Biochemist: The target is Organiser of macrodomain of Terminus of chromosome, from a Gammaproteobacteria bacterium.

Target sequence: MTIEKITMADQFYATQWLHVMLNKDDWLSSQIDQVVKARDEFKKICLANTPDRLNDFCKTWLSPTQWAELDKTITAARERRKSTAEQDEHHAGVNLTHRAKFILERLSKQYDCSISDVIEQHLVDRVNCDLPSN

Starting nanobody, numbered sequentially: QVQLQESGGGLVQAGGSLRLSCKASGIFSKLYDMTWYRQAPGKERELVALIYSSGSPNTVDSVKGRFTISRDNVQNTVYLEMNNLKPEDTAVYYCNAEDLLTLLDYWGQGTQVTVSS

Predicted complex (target, then binder):
């Protein structure tokens, strides 16, 4: 199944994915002036992020092949959110400040996904290591 | 919290060579993509070369074959080797480091390169 647009529920995952890929050697372009230009525009989007600005960015900068990569990963993320909502998962406890918990709960409701999905969608590519097996 | 210091600039005759250095202090450079820019008098700052945190180098077409960017993670230093210099390469050269997690940029003070005809 292909996606037509990045939605609000996709926004944090798509932003993080793009951040990683734009910093991956030559993924966007072999011409570094194009790479730097795209990164500068992406930084501006990150300051005041919306799905519309992300979709416009992708239309401007991504080839159909690169869009297909994003489409595939967003489709998988949407399926994970759907599966998580339908089934219990094993959980690990962690101590958070009250403020951190509130922020995660607010984001979870805003993006219609679990707190675990909020964390995994925003942090997974920043870890730069293998994730533990479930 | 990252400080960058360029060095190695100077006066050189056309056809000559220089090696610029950019030493990073306070943070290990493996987390940053490092970039060289230059600005000639009366002109806008322009990109020259980038080296990814992976160590993968690249240069803009106008200096390809003449300039080489490299990094030494032990010394936390990025180099720009400039060969076959031309008067149009005359500029202040700046290095830049980007923190991939925060998207914040850090800039050096610049080093003057002057190429006489």
């Amino acid at each position: 199944m292909t996606i037509e647009k990045i939605t609000m529920a996709d926004q944090f995952y798509a932003t993080q994915w793009l951040h990683v890929m734009l910093n991956k050697d030559d993924w966007l372009s072999s011409q570094i002036d194009q790479v730097v230009k795209a990164r500068d525009e992406f930084k501006k989007i990150c300051l005041a992020n919306t799905p519309d600005r992300l979709n416009d960015f992708c239309k401007t900068w991504l080839s159909p092949t690169q869009w297909a990569e994003l489409d595939k990963t967003i489709t998988a993320a949407r399926e994970r959110r759907k599966s998580t909502a339908e089934q219990d998962e094993h959980h690990a406890g962690v101590n958070l400040t009250h403020r951190a918990k509130f922020i995660l709960e607010r984001l979870s409701k805003q993006y219609d996904c679990s707190i675990s999905d909020v964390i995994e969608q925003h942090l997974v590519d920043r870890v730069n290591c293998d994730l533990p097996s479930n | 919290q990252v400080q960058l210091q360029e060095s190695g600039g100077g006066l050189v005759q056309a056809g000559g060579s220089l090696r610029l250095s950019c030493k990073a202090s306070g943070i290990f450079s493996k987390l940053y993509d490092m970039t060289w820019y230059r600005q000639a008098p009366g002109k806008e700052r322009e990109l020259v070369a980038l080296i990814y945190s992976s160590g993968s180098p690249n240069t803009v077409d106008s200096v390809k074959g003449r300039f080489t960017i490299s990094r030494d993670n032990v010394q936390n230093t990025v180099y720009l080797e400039m060969n076959n210099l031309k008067p149009e390469d005359t500029a202040v050269y700046y290095c830049n480091a980007e923190d991939l997690l925060t998207l914040l940029d850090y800039w050096g003070q610049g080093t003057q390169v002057t190429v006489s005809s």

Structural biologist: However plausible they seem, the structures and binding effects here are all computed, not measured.

Biochemist: What happens when we mutate the binder's Ser54 to Thr, in CDR2?

Structural biologist: The starting design has no reliable pose, so Ser54 has no identifiable partner. The mutation is predicted to diminish binding. The placement stays uncertain, leaving no contacts to explain why.

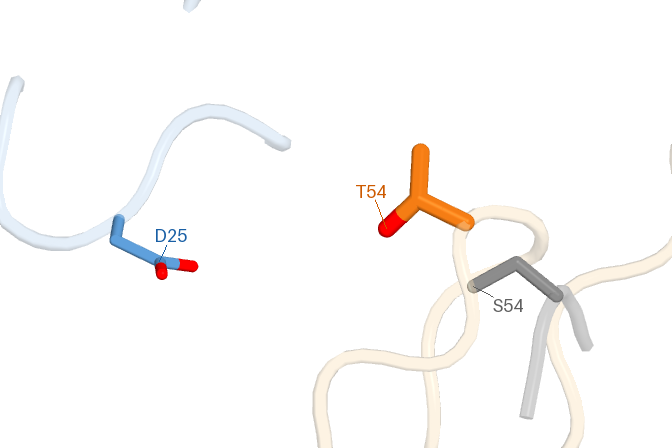
Ser54 to Thr near target Asp25, with the old side chain gray, the new one orange and target residues blue. Throughout, dashed lines are the polar contacts of just the one model drawn; the discussion ignores those that don't recur across predictions.

Biochemist: And Asp105 to Gln, in CDR3?

Structural biologist: Asp105's partners are equally unknown. This is a predicted loss. It removes a negative charge, but without a dependable pose I cannot say whether that matters.

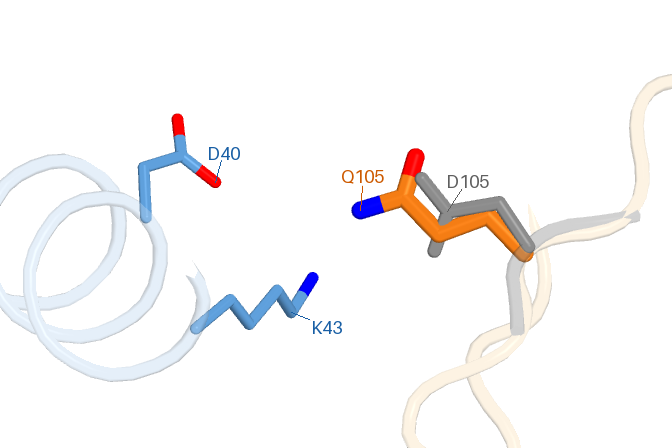
Asp105 to Gln, with target Asp40 and Lys43.

Biochemist: How about Ser56 to Ala, in CDR2?

Structural biologist: Ser56 has no assignable contacts, and removing its hydroxyl is disfavored by the calculation. The binder remains unsettled, so the cause is unclear.

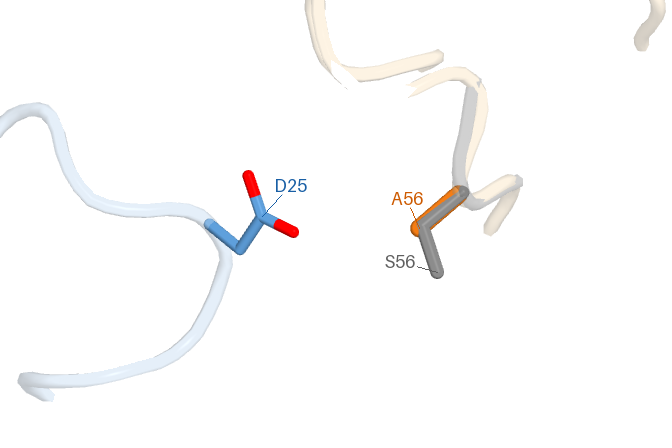
Ser56 to Ala, with target Asp25.

Biochemist: What about Tyr52 to Arg, in the same loop?

Structural biologist: We cannot place Tyr52 either. The variant is predicted to bind worse, again without a trustworthy pose. The starting design remains the best design so far.

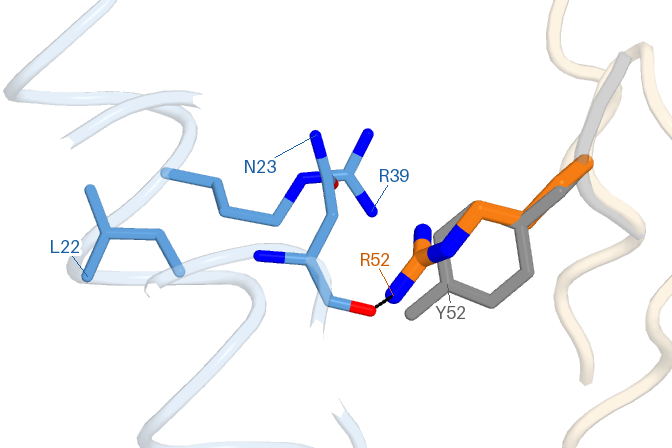
Tyr52 to Arg, with target Leu22, Asn23 and Arg39.

Biochemist: What does Leu100 to Phe do in CDR3?

Structural biologist: Leu100 likewise has no defined contacts. The mutation brings a large predicted gain and is carried forward. A clear pose emerges: Phe100 rests against the target's His19, Leu22, Asn23, Arg39, Phe42 and Lys43, with a backbone hydrogen bond to His19. The broad ring probably fills this helical site better than leucine, meeting both hydrophobic residues and the nonpolar stems of charged ones.

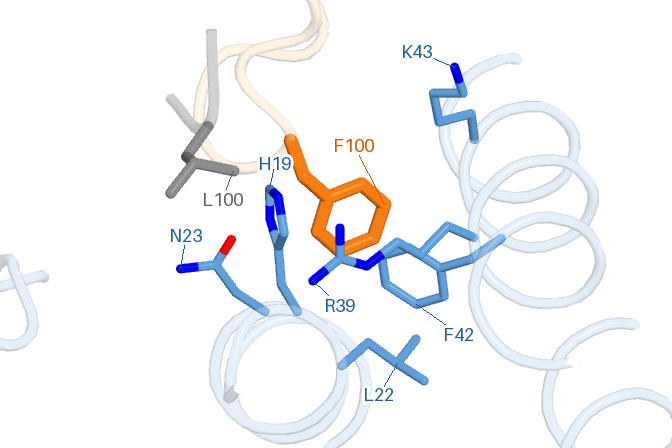
Leu100 to Phe, with target His19, Leu22, Asn23, Arg39, Phe42 and Lys43.

Biochemist: On that background, how does Asn58 to Asp fare?

Structural biologist: This CDR2 asparagine hydrogen-bonds to the backbone of target Ser30 and leans on Ile32. Aspartate is far inferior by the score, and the pose becomes unreliable. It cannot donate a hydrogen bond as the amide can, and its charge may be unwelcome beside Ile32.

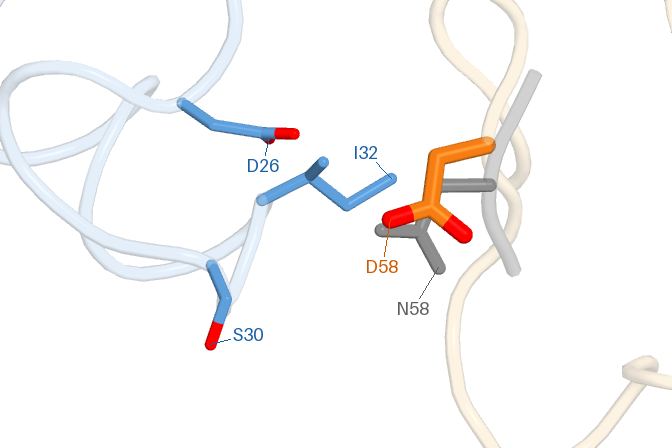
Asn58 to Asp, with target Asp26, Ser30 and Ile32.

Biochemist: And Leu101 to Ile, in CDR3?

Structural biologist: Leu101 lies against target Asn23. The swap is predicted to diminish binding. Ile101 only grazes target His19 and Tyr111, and the binder shifts. Its Asp105 gains a salt bridge to Lys43, but Phe100 loses contact with Leu22 and Lys43. Branching nearer the backbone may unseat the neighboring ring.

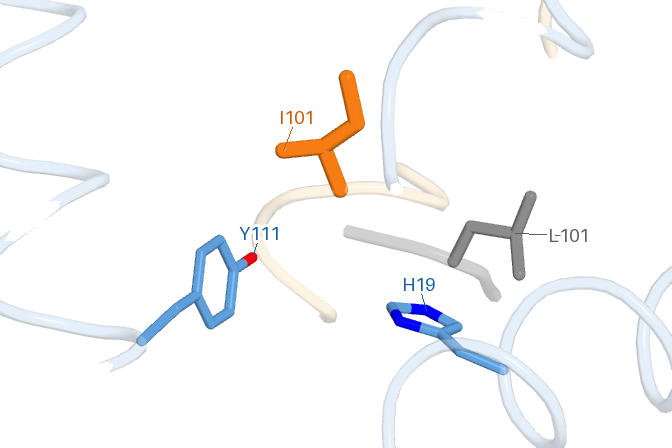
Leu101 to Ile, with target His19 and Tyr111.

Biochemist: What about Leu101 to Tyr?

Structural biologist: We start again from leucine against Asn23, and the result is a predicted loss. Tyr101 sits on target His19 instead, which apparently does not make up for leucine's fit.

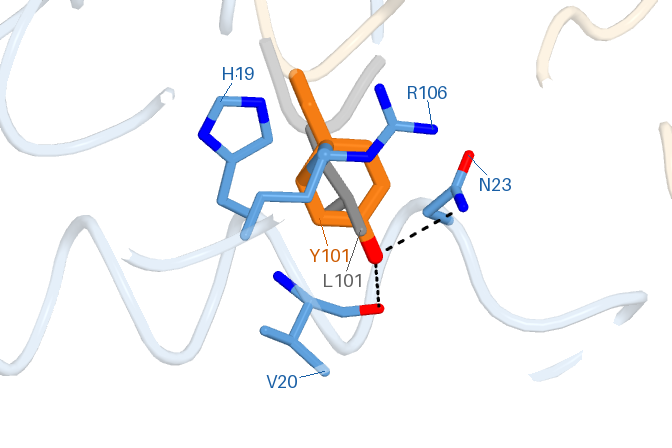
Leu101 to Tyr, with target His19, Val20, Asn23 and Arg106.

Biochemist: How does the step from Asp105 to Glu turn out?

Structural biologist: In the best design so far, Asp105 makes no consistent contact with the target. Glutamate is predicted to boost binding, and we keep it. It just brushes target Lys43. The extra methylene may bring the negative charge nearer that lysine, though the contact is thin evidence.

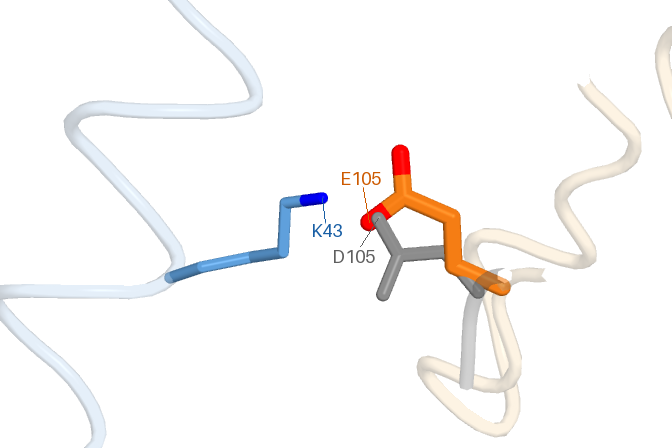
Asp105 to Glu, with target Lys43.

Biochemist: And Leu101 to Phe?

Structural biologist: Leu101 still rests on Asn23. Phenylalanine is disfavored by the calculation, although it keeps that contact and makes a backbone hydrogen bond to target His19. The contacts do not explain this. Since isoleucine and tyrosine also fall short, leucine's particular shape may matter.

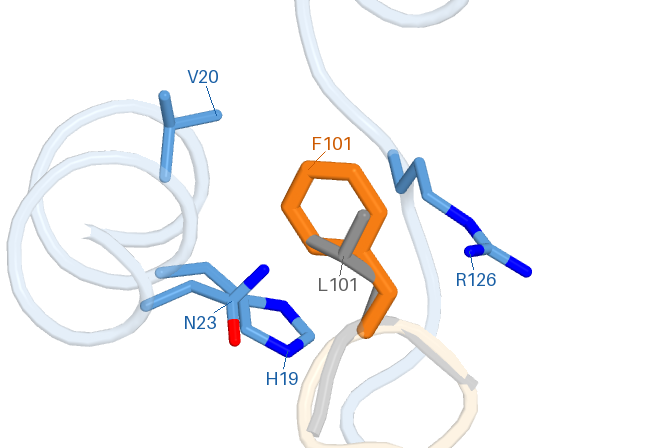
Leu101 to Phe, with target His19, Val20, Asn23 and Arg126.

Biochemist: What happens with Leu103 to Phe, further along CDR3?

Structural biologist: Leu103 sits against target Lys43. This variant is predicted to bind better and becomes the best design so far. Phe103 retains Lys43 and also reaches His19, Cys46, Leu47 and Arg99. Elsewhere, binder Asp99 gains a salt bridge to target Arg106, binder Leu101 meets target Phe102, and binder Thr102 makes a backbone hydrogen bond to target Arg99. The ring probably fills spare room and seats the loop more fully.

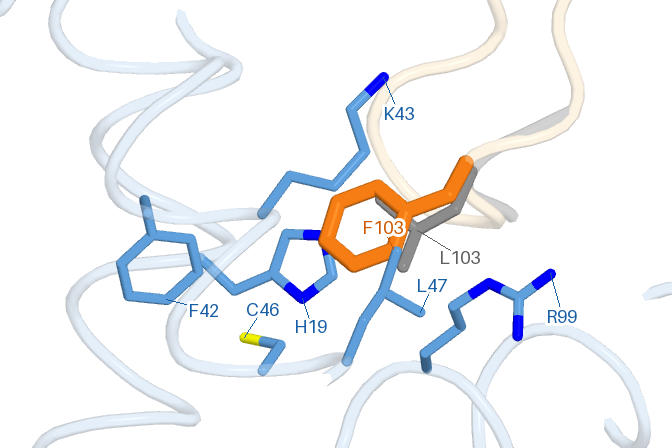
Leu103 to Phe, with target His19, Phe42, Lys43, Cys46, Leu47 and Arg99.

Biochemist: What about Phe100 to Gln?

Structural biologist: Phe100 contacts target His19, Leu22, Asn23, Arg39 and Phe42, with its backbone bond to His19. Replacing it gives a large predicted loss. Gln100 makes backbone hydrogen bonds with His19 and Asn23 but nestles only against Asn23.

The binder moves, losing the salt bridge from Asp99 and Leu101's contacts with target Asn23 and Phe102, while Glu105 approaches the like-charged target Asp40. Ser56 gains a hydrogen bond to target Asp25 and Phe103 meets Phe42, but polar bonds seem a poor substitute for the ring at 100.

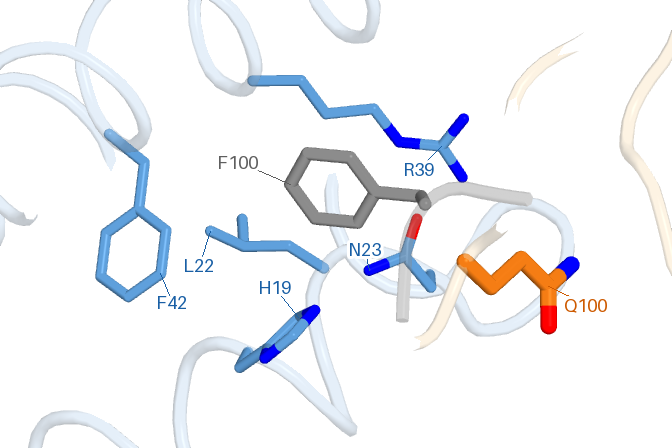
Phe100 to Gln, with target His19, Leu22, Asn23, Arg39 and Phe42.

Biochemist: How does Ser54 to Thr fare on the current background?

Structural biologist: Ser54 now hydrogen-bonds to Asp25, in a target loop. Predicted binding is essentially unchanged, so serine stays. Threonine preserves the bond and adds packing against Asp25, to no evident benefit. Its earlier predicted loss came without a settled pose, so the effect seems to depend on context.

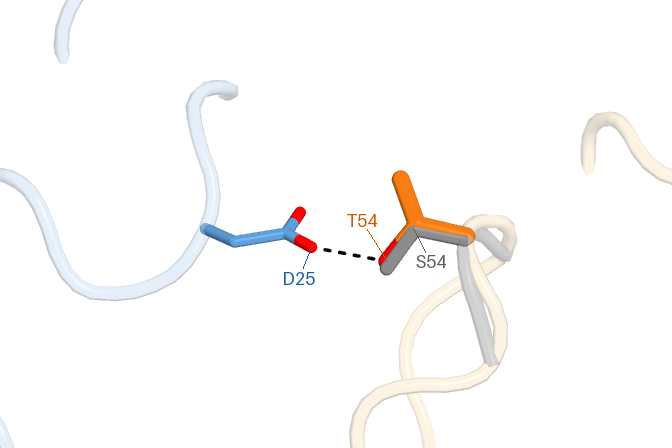
Ser54 to Thr, with target Asp25.

Biochemist: And Asn58 to Phe?

Structural biologist: Asn58 still bonds to the Ser30 backbone and touches Ile32. This mutation is predicted to diminish binding sharply, and no dependable pose remains. The ring cannot make that hydrogen bond and may be too bulky. Together with aspartate, it suggests a need for a small, neutral hydrogen-bond donor.

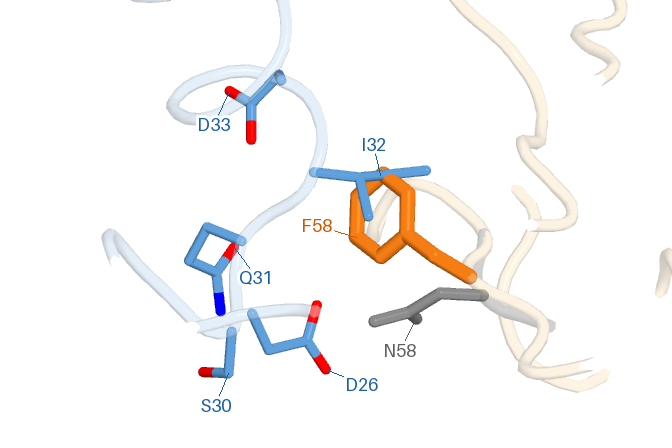
Asn58 to Phe, with target Asp26, Ser30, Gln31, Ile32 and Asp33.

Biochemist: What does Leu50 to Pro do?

Structural biologist: Leu50, in CDR2, makes a hydrophobic contact with target Ile32. The proline variant is predicted to bind much worse and cannot be placed reliably. Proline has less reach and lacks a backbone NH, so it may both weaken the contact and distort the binder's strand.

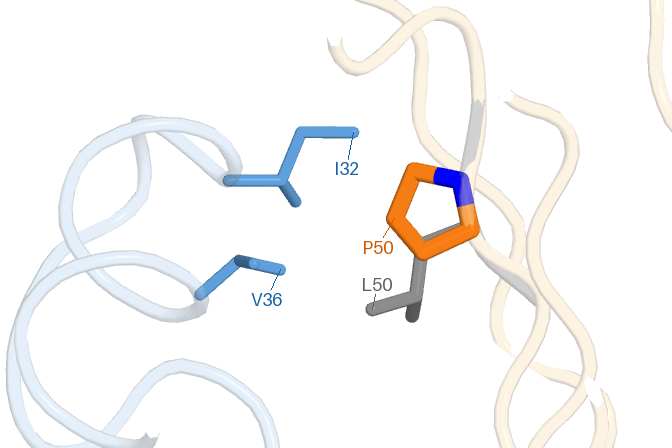
Leu50 to Pro, with target Ile32 and Val36.

Biochemist: And Thr59 to Ser, also in CDR2?

Structural biologist: Thr59 only skims target Ile32. The two designs are about level by the score, so threonine stays. Serine makes the same glancing contact, suggesting the methyl group contributes little.

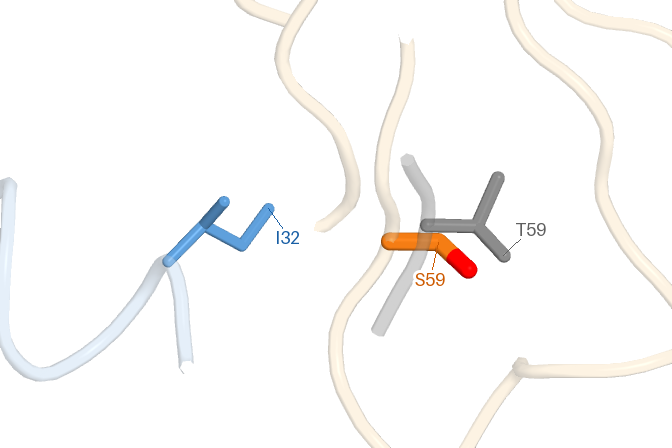
Thr59 to Ser, with target Ile32.

Biochemist: Which design is best overall?

Structural biologist: The one combining Leu100 to Phe, Leu103 to Phe and Asp105 to Glu, all in CDR3. It has a confidently modelled interface and is predicted to bind far better than the starting design.

Final sequence: QVQLQESGGGLVQAGGSLRLSCKASGIFSKLYDMTWYRQAPGKERELVALIYSSGSPNTVDSVKGRFTISRDNVQNTVYLEMNNLKPEDTAVYYCNAEDFLTFLEYWGQGTQVTVSS

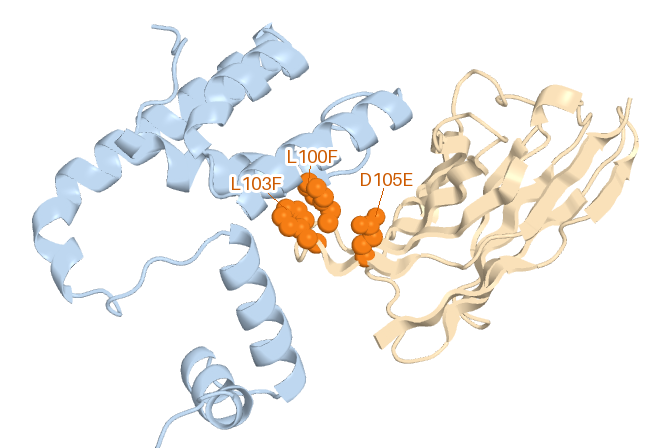
The final complex, with the target pale blue, the binder pale orange and the mutated side chains as orange spheres.

Biochemist: So what does this target want from a binder?

Structural biologist: The predictions favor two aromatic rings against its helices: binder Phe100 beside Leu22, Arg39 and Phe42, and Phe103 beside Cys46 and Leu47, both touching His19. Between them, position 101 prefers leucine.

Acidic binder residues complement the surrounding positive charges. In the final model, Glu98 and Glu105 form salt bridges with target Lys43, Asp99 with Arg106, and Asp33 with Arg39. Of these, only position 105 is tested, and glutamate is preferred.

At a second patch, the binder's Leu47, Leu50, Asn58 and Val60 gather around target Ile32, with Asn58 bonding to the Ser30 backbone. Binder Tyr52 and Ser54 hydrogen-bond to target Asp26 and Asp25, respectively. Serine and threonine are about equivalent at 54 and 59 in this pose.

The calculations argue against glutamine at 100, isoleucine or the tested aromatics at 101, aspartate or phenylalanine at 58, and proline at 50.